# Tuning a minibinder against a Microbacterium acyl-CoA thioesterase

The target was an acyl-CoA thioesterase from Microbacterium, possibly a single domain of it.

Target sequence: MRVHIPVQRRWGDQDALGHINNVSLLKILEEARLRAFWREGNADDSPVAVFDDDTVSTGGSFATLVARQEIEYLLPVPYARDPLDVQLWIGRLGGSTAEICYDVMSPASDADQVLYARSTVVVVLVDTTTGRPARLPQDIRAAWEPYVDDPITYRKR

Starting binder sequence: GELTLTLAELEAFAAERGATPSNANDPKVDFIYEGKDEDGERFFILAWRDPDDPSLFLVNIVD

Structure prediction before any mutation:
Amino acid sequence: MRVHIPVQRRWGDQDALGHINNVSLLKILEEARLRAFWREGNADDSPVAVFDDDTVSTGGSFATLVARQEIEYLLPVPYARDPLDVQLWIGRLGGSTAEICYDVMSPASDADQVLYARSTVVVVLVDTTTGRPARLPQDIRAAWEPYVDDPITYRKR
Amino acid sequence: GELTLTLAELEAFAAERGATPSNANDPKVDFIYEGKDEDGERFFILAWRDPDDPSLFLVNIVD
């Protein structure tokens, strides 16, 4: 299954050609990952929102680090007010790692959605007190398992 | 297991495993290498500079 996170585009994120610049798109992916995996404790929490801000954060007992980042820009992303449909799934679930896959789609309200970009970010769970990798707990793995699917295969151009 | 290596030993450790520098740049870690094991599964080598001895790194393999 895929998690759908609506992420608004910002007017100030446009480049000189009127498209969302590549750096801003990476921030949109980060926002989508945070909303997908971190709990707010309300009805809007995604089905994979198992991280707690008090325990998995820069100031908490655990943190995540990005071990690999890959993105393929397929089409320019225009500015519009309707949010992007950022779709996330887990391409591989390791002992301490999660390979998070993204399809950056045009808004979910579109009759014929467009794929703008696809990305993979590999995150590692680390224990902030030791600086060492930590294993993903079994309850987290169980919550994420329904959202495990095939990873993105990137083509060299 | 965790290892404690010099930079030269870390580079040799990664090379022996066919691991190359990752394209990620995370300020929480000093070096990241990536490779594939015998089964084609991706792994990472993570290295943090030892705060007590800047010539040494604390090194972990993760998958």

All structures here were computed, so every effect on binding is a prediction, not a measurement.

## The binder loop and sheet around target Ala67

The first candidate carried p.Asp26Ser. In a binder loop, Asp26 had rested on target Leu65 and hydrogen-bonded to the backbone of target Val66. The variant's affinity was estimated to be higher than that of the starting design, and it became the baseline. Ser26 only grazed those residues, but binder Phe44, Val62 and Asp63 gained contacts around target Ser96 and Thr97, while binder Trp48 left target Gly131. A smaller, neutral residue may have let the binder settle differently.

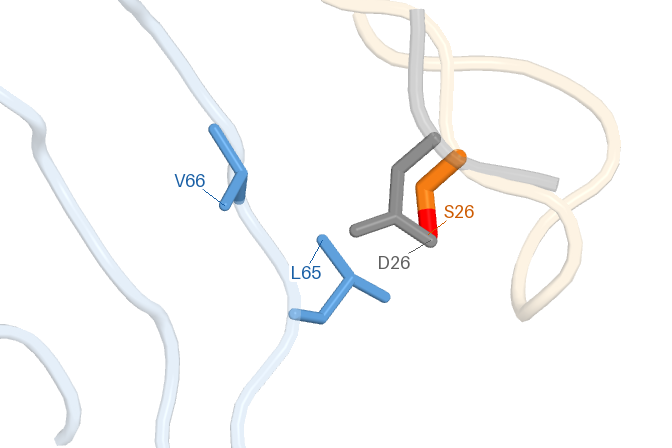
The p.Asp26Ser site beside target Leu65 and Val66, with the old side chain gray, the new one orange and target residues blue. The close-ups each come from a single predicted structure, whose polar contacts are dashed; the text follows the consensus of the predictions, so the two can differ.

In the same loop, p.Ala24Glu replaced an alanine nestled against target Val66, Ala67 and Arg68. According to the structural model, it greatly decreased binding relative to the baseline. No reliable pose emerged, but a long, charged side chain was probably hard to accommodate so near the target strand.

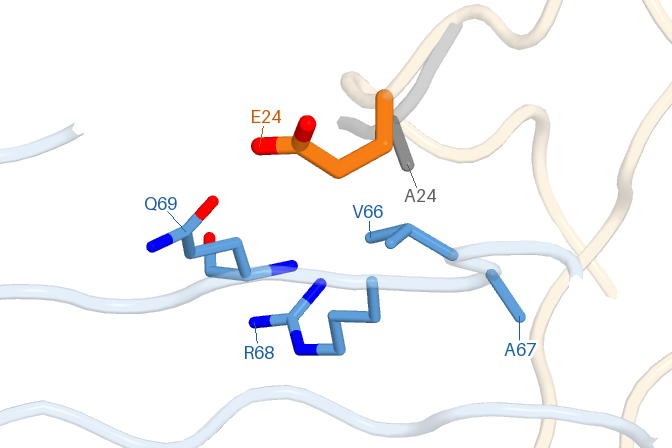
The p.Ala24Glu site with target Val66, Ala67, Arg68 and Gln69.

On the binder's third strand, p.Phe44Ile removed a ring that spanned target Ala67, Arg68, Thr97 and Val122. The computed verdict was strongly detrimental. The binder could not be placed with confidence; isoleucine, although hydrophobic, presumably could not replace the ring's broad, flat surface.

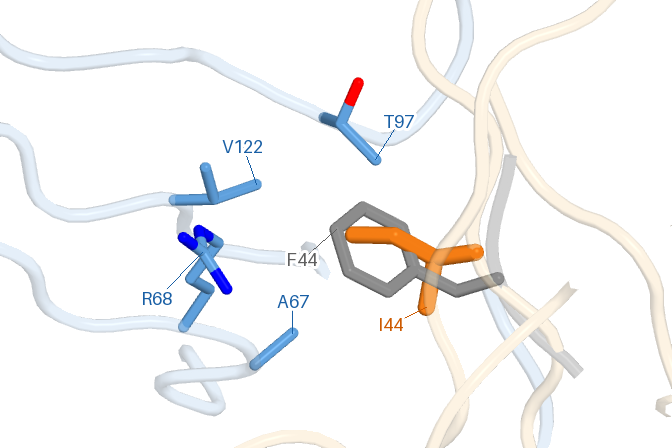
The p.Phe44Ile site with target Ala67, Arg68, Thr97 and Val122.

Further along that strand, p.Leu46Phe enlarged a residue that lay against target Val124. This was predicted to be a far poorer binder than the baseline. Phe46 reached target Ala67 as well as Val124, but binder Ala24, Lys28 and Val29 lost contacts with target Arg68, Thr64 and Leu65, respectively. The extra bulk may have propped the loop away.

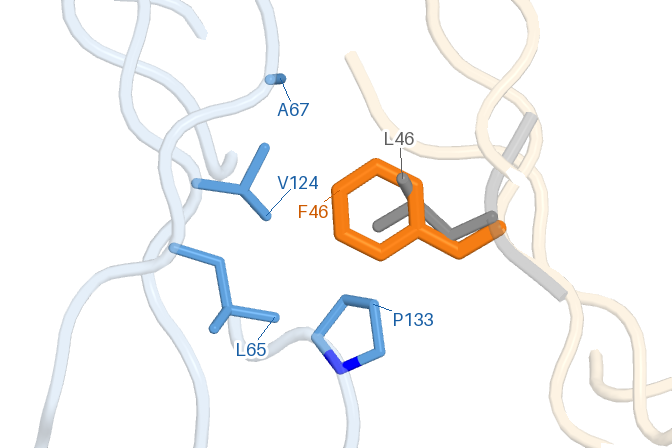
The p.Leu46Phe site with target Leu65, Ala67, Val124 and Pro133.

Back in the loop, p.Lys28Pro replaced a lysine that hydrogen-bonded to the backbone of target Thr64 and leaned on target Leu65. Estimated affinity was close to that of the baseline, which was retained. Pro28 made no lasting contact and binder Ala24 left target Arg68, but a new hydrogen bond from binder Ser26 to the backbone of target Val66 may have compensated.

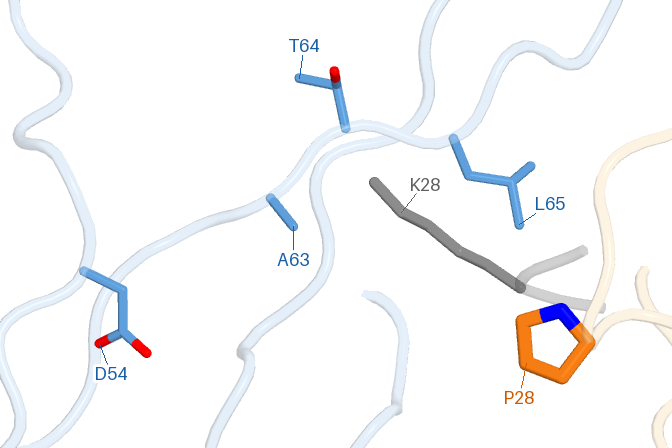
The p.Lys28Pro site with target Asp54, Ala63, Thr64 and Leu65.

## The target's arginines and the surface near Pro133

The change p.Arg42Glu reversed a charge on the third strand, where Arg42 had lain against the like-charged target Arg68 and formed a salt bridge with target Glu99. In the model, binding was essentially unaffected, and the change was not kept. Glu42 paired with target Arg68 but sat near Glu99, apparently exchanging one attraction and one repulsion for another such pair. Binder Ala24 again lost target Arg68.

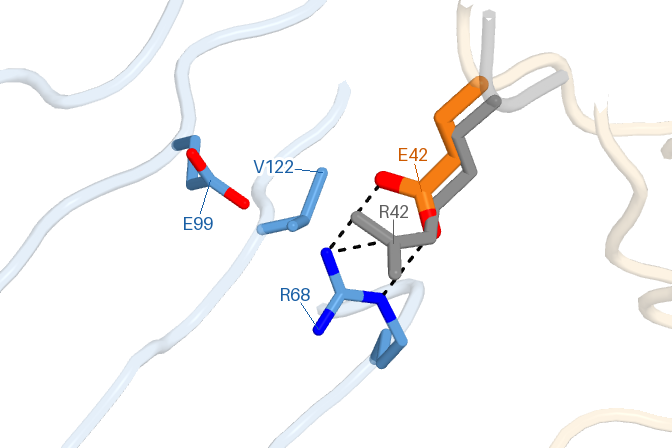
The p.Arg42Glu site with target Arg68, Glu99 and Val122.

Next came p.Ala24Met + p.Trp48Glu + p.Val62Ile. Ala24 had touched target Val66 through Arg68, Trp48 target Arg132 and Pro133, and Val62 target Ser96, Val124 and Pro133. The predicted verdict was severely detrimental. With no trustworthy pose, blame could not be assigned, although crowding in the loop and loss of the tryptophan ring were both plausible.

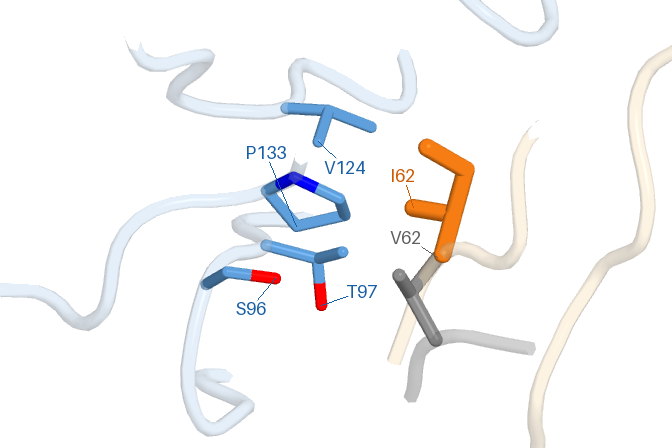
The p.Val62Ile site with target Ser96, Thr97, Val124 and Pro133.

On the third strand, p.Glu41Ala removed the carboxylate that paired with target Arg92. The model made this likely a much poorer binder than the baseline. Ala41 scarcely reached the arginine and no other contacts shifted, suggesting that the salt bridge itself mattered.

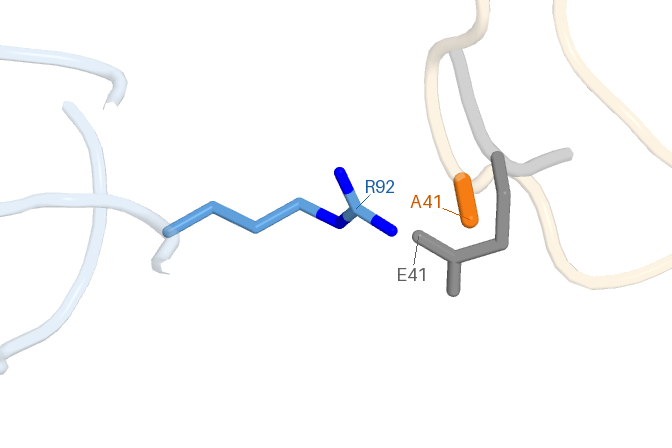
The p.Glu41Ala site with target Arg92.

On the fourth strand, p.Asn60Trp replaced a small polar residue resting on target Pro133. Affinity was estimated to be higher than that of the baseline, so the change was carried forward with p.Asp26Ser. Trp60 covered both target Arg132 and Pro133, although binder Glu2 lost its salt bridge to that arginine. An indole ring can lie well against proline and arginine, which probably outweighed the loss.

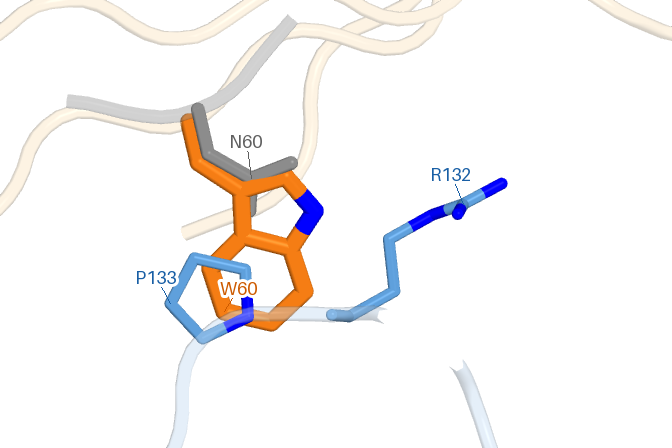
The p.Asn60Trp site with target Arg132 and Pro133.

The change p.Phe44Arg revisited the ring lying across target Ala67, Arg68, Thr97 and Val122. According to the model, it sharply decreased binding, and no dependable pose was found. As with isoleucine, losing the aromatic face was the likely cost, perhaps compounded by a positive charge near target Arg68.

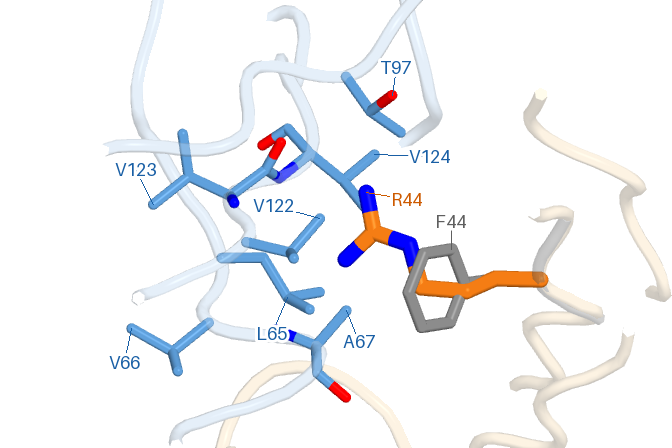
The p.Phe44Arg variant laid onto the earlier design's pose, with target residues including Ala67, Thr97, Val122 and Val124.

Another candidate combined p.Lys28Leu + p.Arg42Leu + p.Asp63Asn. Lys28 had engaged target Thr64 and Leu65, Arg42 had adjoined target Arg68, and the terminal Asp63 had made backbone hydrogen bonds with target Gly95, Ser96 and Thr97. The computed verdict was inconsequential, and the baseline stood. Leu28 held only target Leu65, Leu42 made little contact, and Asn63 preserved the backbone-to-backbone bonds. Binder Glu2 regained its salt bridge and binder Glu41 settled against target Arg92, possibly offsetting the losses.

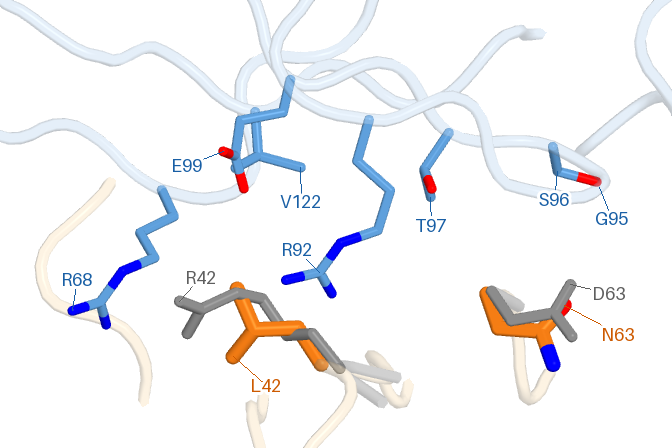
The p.Asp63Asn and p.Arg42Leu sites with target Arg68, Arg92, Gly95, Ser96, Thr97, Glu99 and Val122.

Tried alone, p.Arg42Leu removed the positive side chain beside target Arg68. It was predicted to be on par with the baseline and was not adopted. Leu42 merely brushed the target, binder Glu41 gained packing against target Arg92, and binder Ala24 lost target Arg68. Relief of repulsion may have been balanced by lost contact.

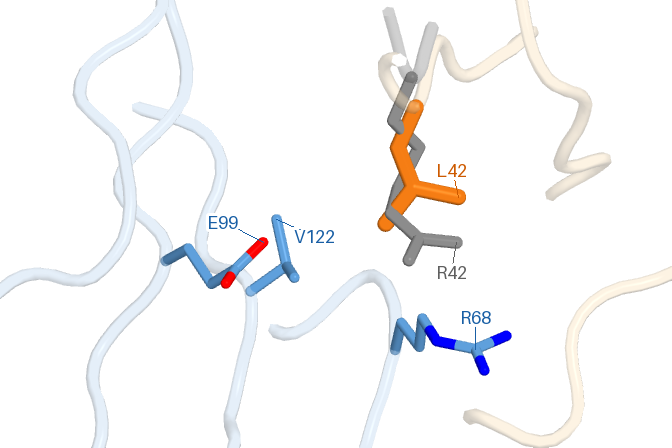
The p.Arg42Leu site with target Arg68, Glu99 and Val122.

## The binder's loop, C-terminus and outlying positions

In p.Ala24Val + p.Ser55Thr + p.Asp63Asn, the changes fell on the alanine facing target Val66 through Arg68, a loop serine without a stable partner, and the terminus bonded to target Gly95 through Thr97. Estimated affinity was far lower than that of the baseline. The pose was too uncertain to read contacts from, and this candidate alone could not separate the three effects.

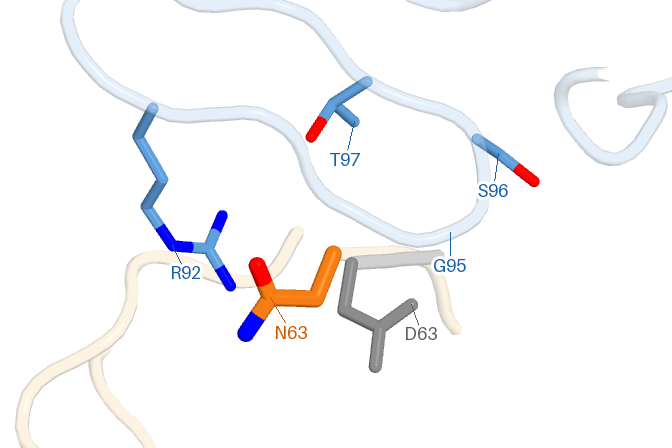
The p.Asp63Asn site, with the variant laid onto the earlier design's pose, beside target Arg92, Gly95, Ser96 and Thr97.

By itself, p.Lys28Leu replaced the lysine touching target Thr64 and Leu65. It left modeled binding about the same and was not kept. Leu28 lost the hydrogen bond but still lay against target Leu65. Together with the proline result, this suggested that the bond was dispensable.

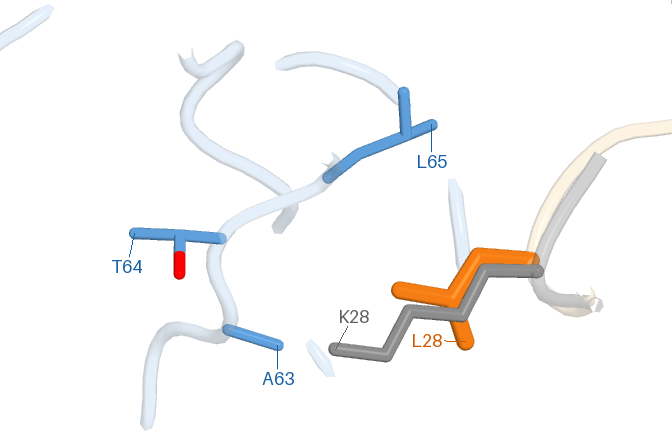
The p.Lys28Leu site with target Ala63, Thr64 and Leu65.

The combination p.Asn25Ser + p.Lys28Leu + p.Asp63Asn altered that same lysine, the terminus paired with target Gly95 through Thr97, and a loop asparagine with no persistent contact. Its predicted effect was inconsequential, leaving the baseline in place. Ser25 skimmed target Val66, Leu28 stayed on target Leu65, and binder Glu2 recovered its salt bridge to target Arg132. Asn63 kept the terminal hydrogen bonds, probably because they used its backbone.

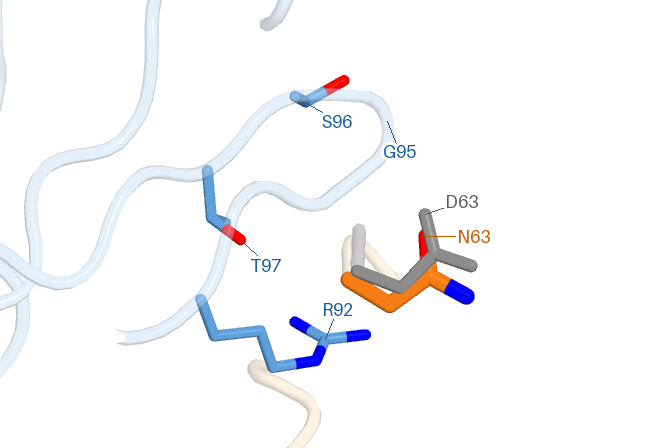
The p.Asp63Asn site with target Arg92, Gly95, Ser96 and Thr97.

On the second strand, p.Phe31Tyr added a hydroxyl to a residue with no regular target partner. The model put it on par with the baseline, which was retained. Tyr31 did not engage the target either, the likely reason it mattered so little.

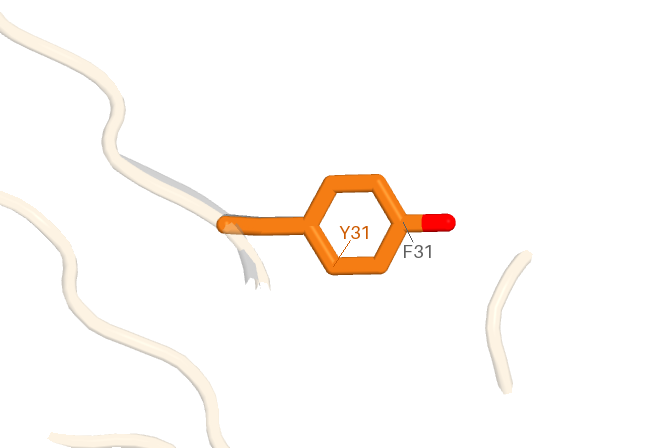
The p.Phe31Tyr site, with no target residue near enough to be drawn.

The single change p.Ala24Val placed a branched side chain where alanine had met target Val66, Ala67 and Arg68. Affinity was estimated to be much lower than that of the baseline. Val24 added target Gln69, and binder Glu2 and Arg42 gained salt bridges to target Arg132 and Glu99. However, binder Lys28, Trp48 and Val62 lost their packing on target Leu65, Arg132 and Ser96, respectively. In this background, fitting valine seemed to disturb the wider interface.

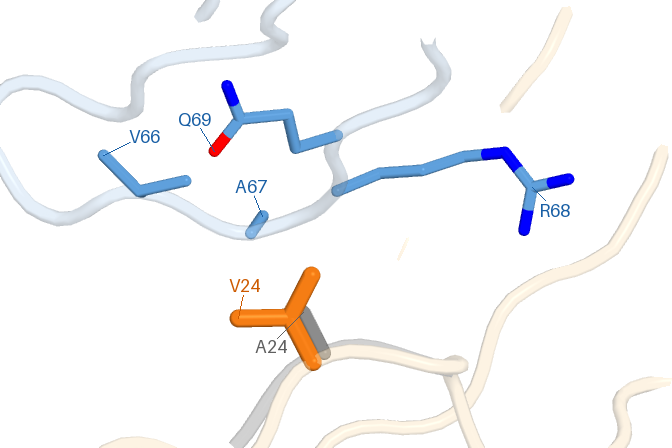
The p.Ala24Val site with target Val66, Ala67, Arg68 and Gln69.

The candidate p.Leu5Met + p.Glu9Gln + p.Asp63Asn changed residues in the first strand and the helix, neither in sustained contact, along with the terminus bonded to target Gly95 through Thr97. The computed verdict was strongly detrimental, with no reliable pose. Contacts did not explain this. Since Asn63 had been tolerated in other combinations, an effect on the binder's own fold was one possibility.

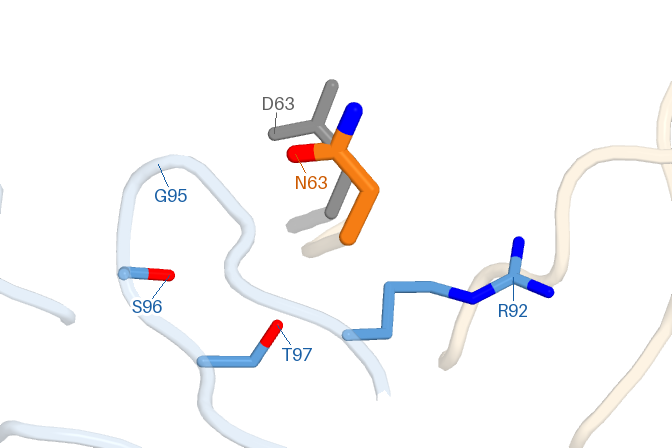
The p.Asp63Asn site beside target Arg92, Gly95, Ser96 and Thr97.

In p.Ala24Val + p.Arg42Leu + p.Leu58Asn, the old residues were the alanine against target Val66 through Arg68, the arginine beside target Arg68, and a fourth-strand leucine that grazed target Arg132. The predicted verdict was beneficial, and all three changes entered the baseline. Val24 again reached target Gln69, now without the losses elsewhere. Leu42 and Asn58 made only glancing contacts, while binder Glu41 gained packing against target Arg92. Given the predictions for p.Ala24Val and p.Arg42Leu alone, the changes may have depended on one another, but p.Leu58Asn was never isolated and none could take the credit.

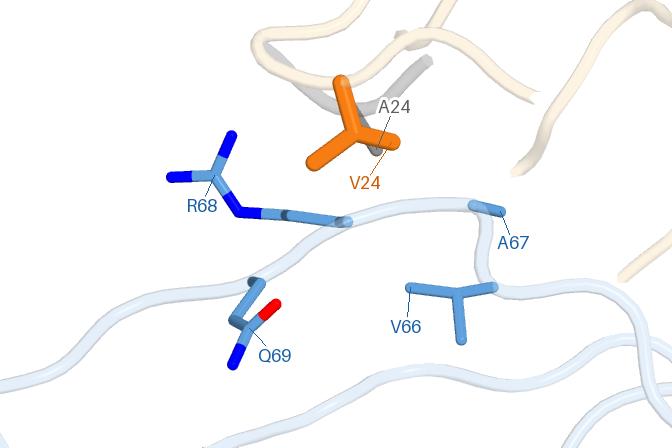
The p.Ala24Val site beside target Val66, Ala67, Arg68 and Gln69.

## The interface as a whole

The best design carried p.Ala24Val + p.Asp26Ser + p.Arg42Leu + p.Leu58Asn + p.Asn60Trp and was predicted to bind far better than the start.

Final binder sequence: GELTLTLAELEAFAAERGATPSNVNSPKVDFIYEGKDEDGELFFILAWRDPDDPSLFNVWIVD

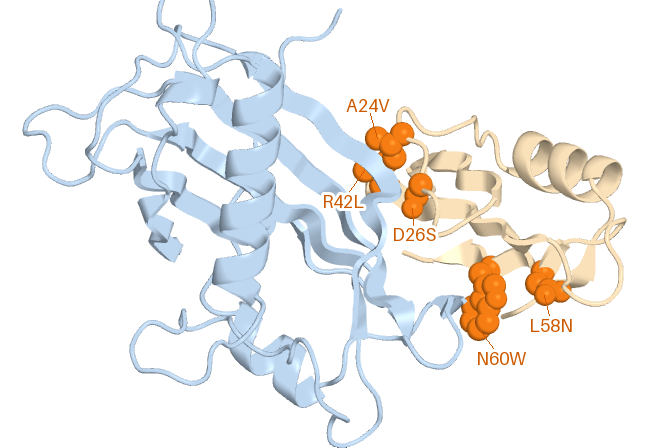
The final complex, with the target pale blue, the binder pale orange and side chains that differ from the start shown as orange spheres.

The predictions favored a closely fitted hydrophobic center on the target's sheet, with an aromatic ring at binder position 44 and leucine at 46. Around it, they favored binder Glu41 paired with target Arg92, a broad tryptophan at 60 over target Arg132 and Pro133, and a small, neutral serine at 26. Other contacts persisted without being separately tested for their value, including binder Ser22 and Asn23 bonding to the target backbone, binder Glu34 pairing with target Arg68, and binder Trp48 and Val62 resting on target Pro133.

Binder positions 28 and 42 tolerated varied side chains, and position 63 bonded through its backbone. The predictions argued against replacing the ring at 44, enlarging 46 to phenylalanine, removing the acid at 41, or assuming that residues away from the interface were free to change. At position 24 they favored a compact side chain over a long, charged one, and valine only in the company of Leu42 and Asn58.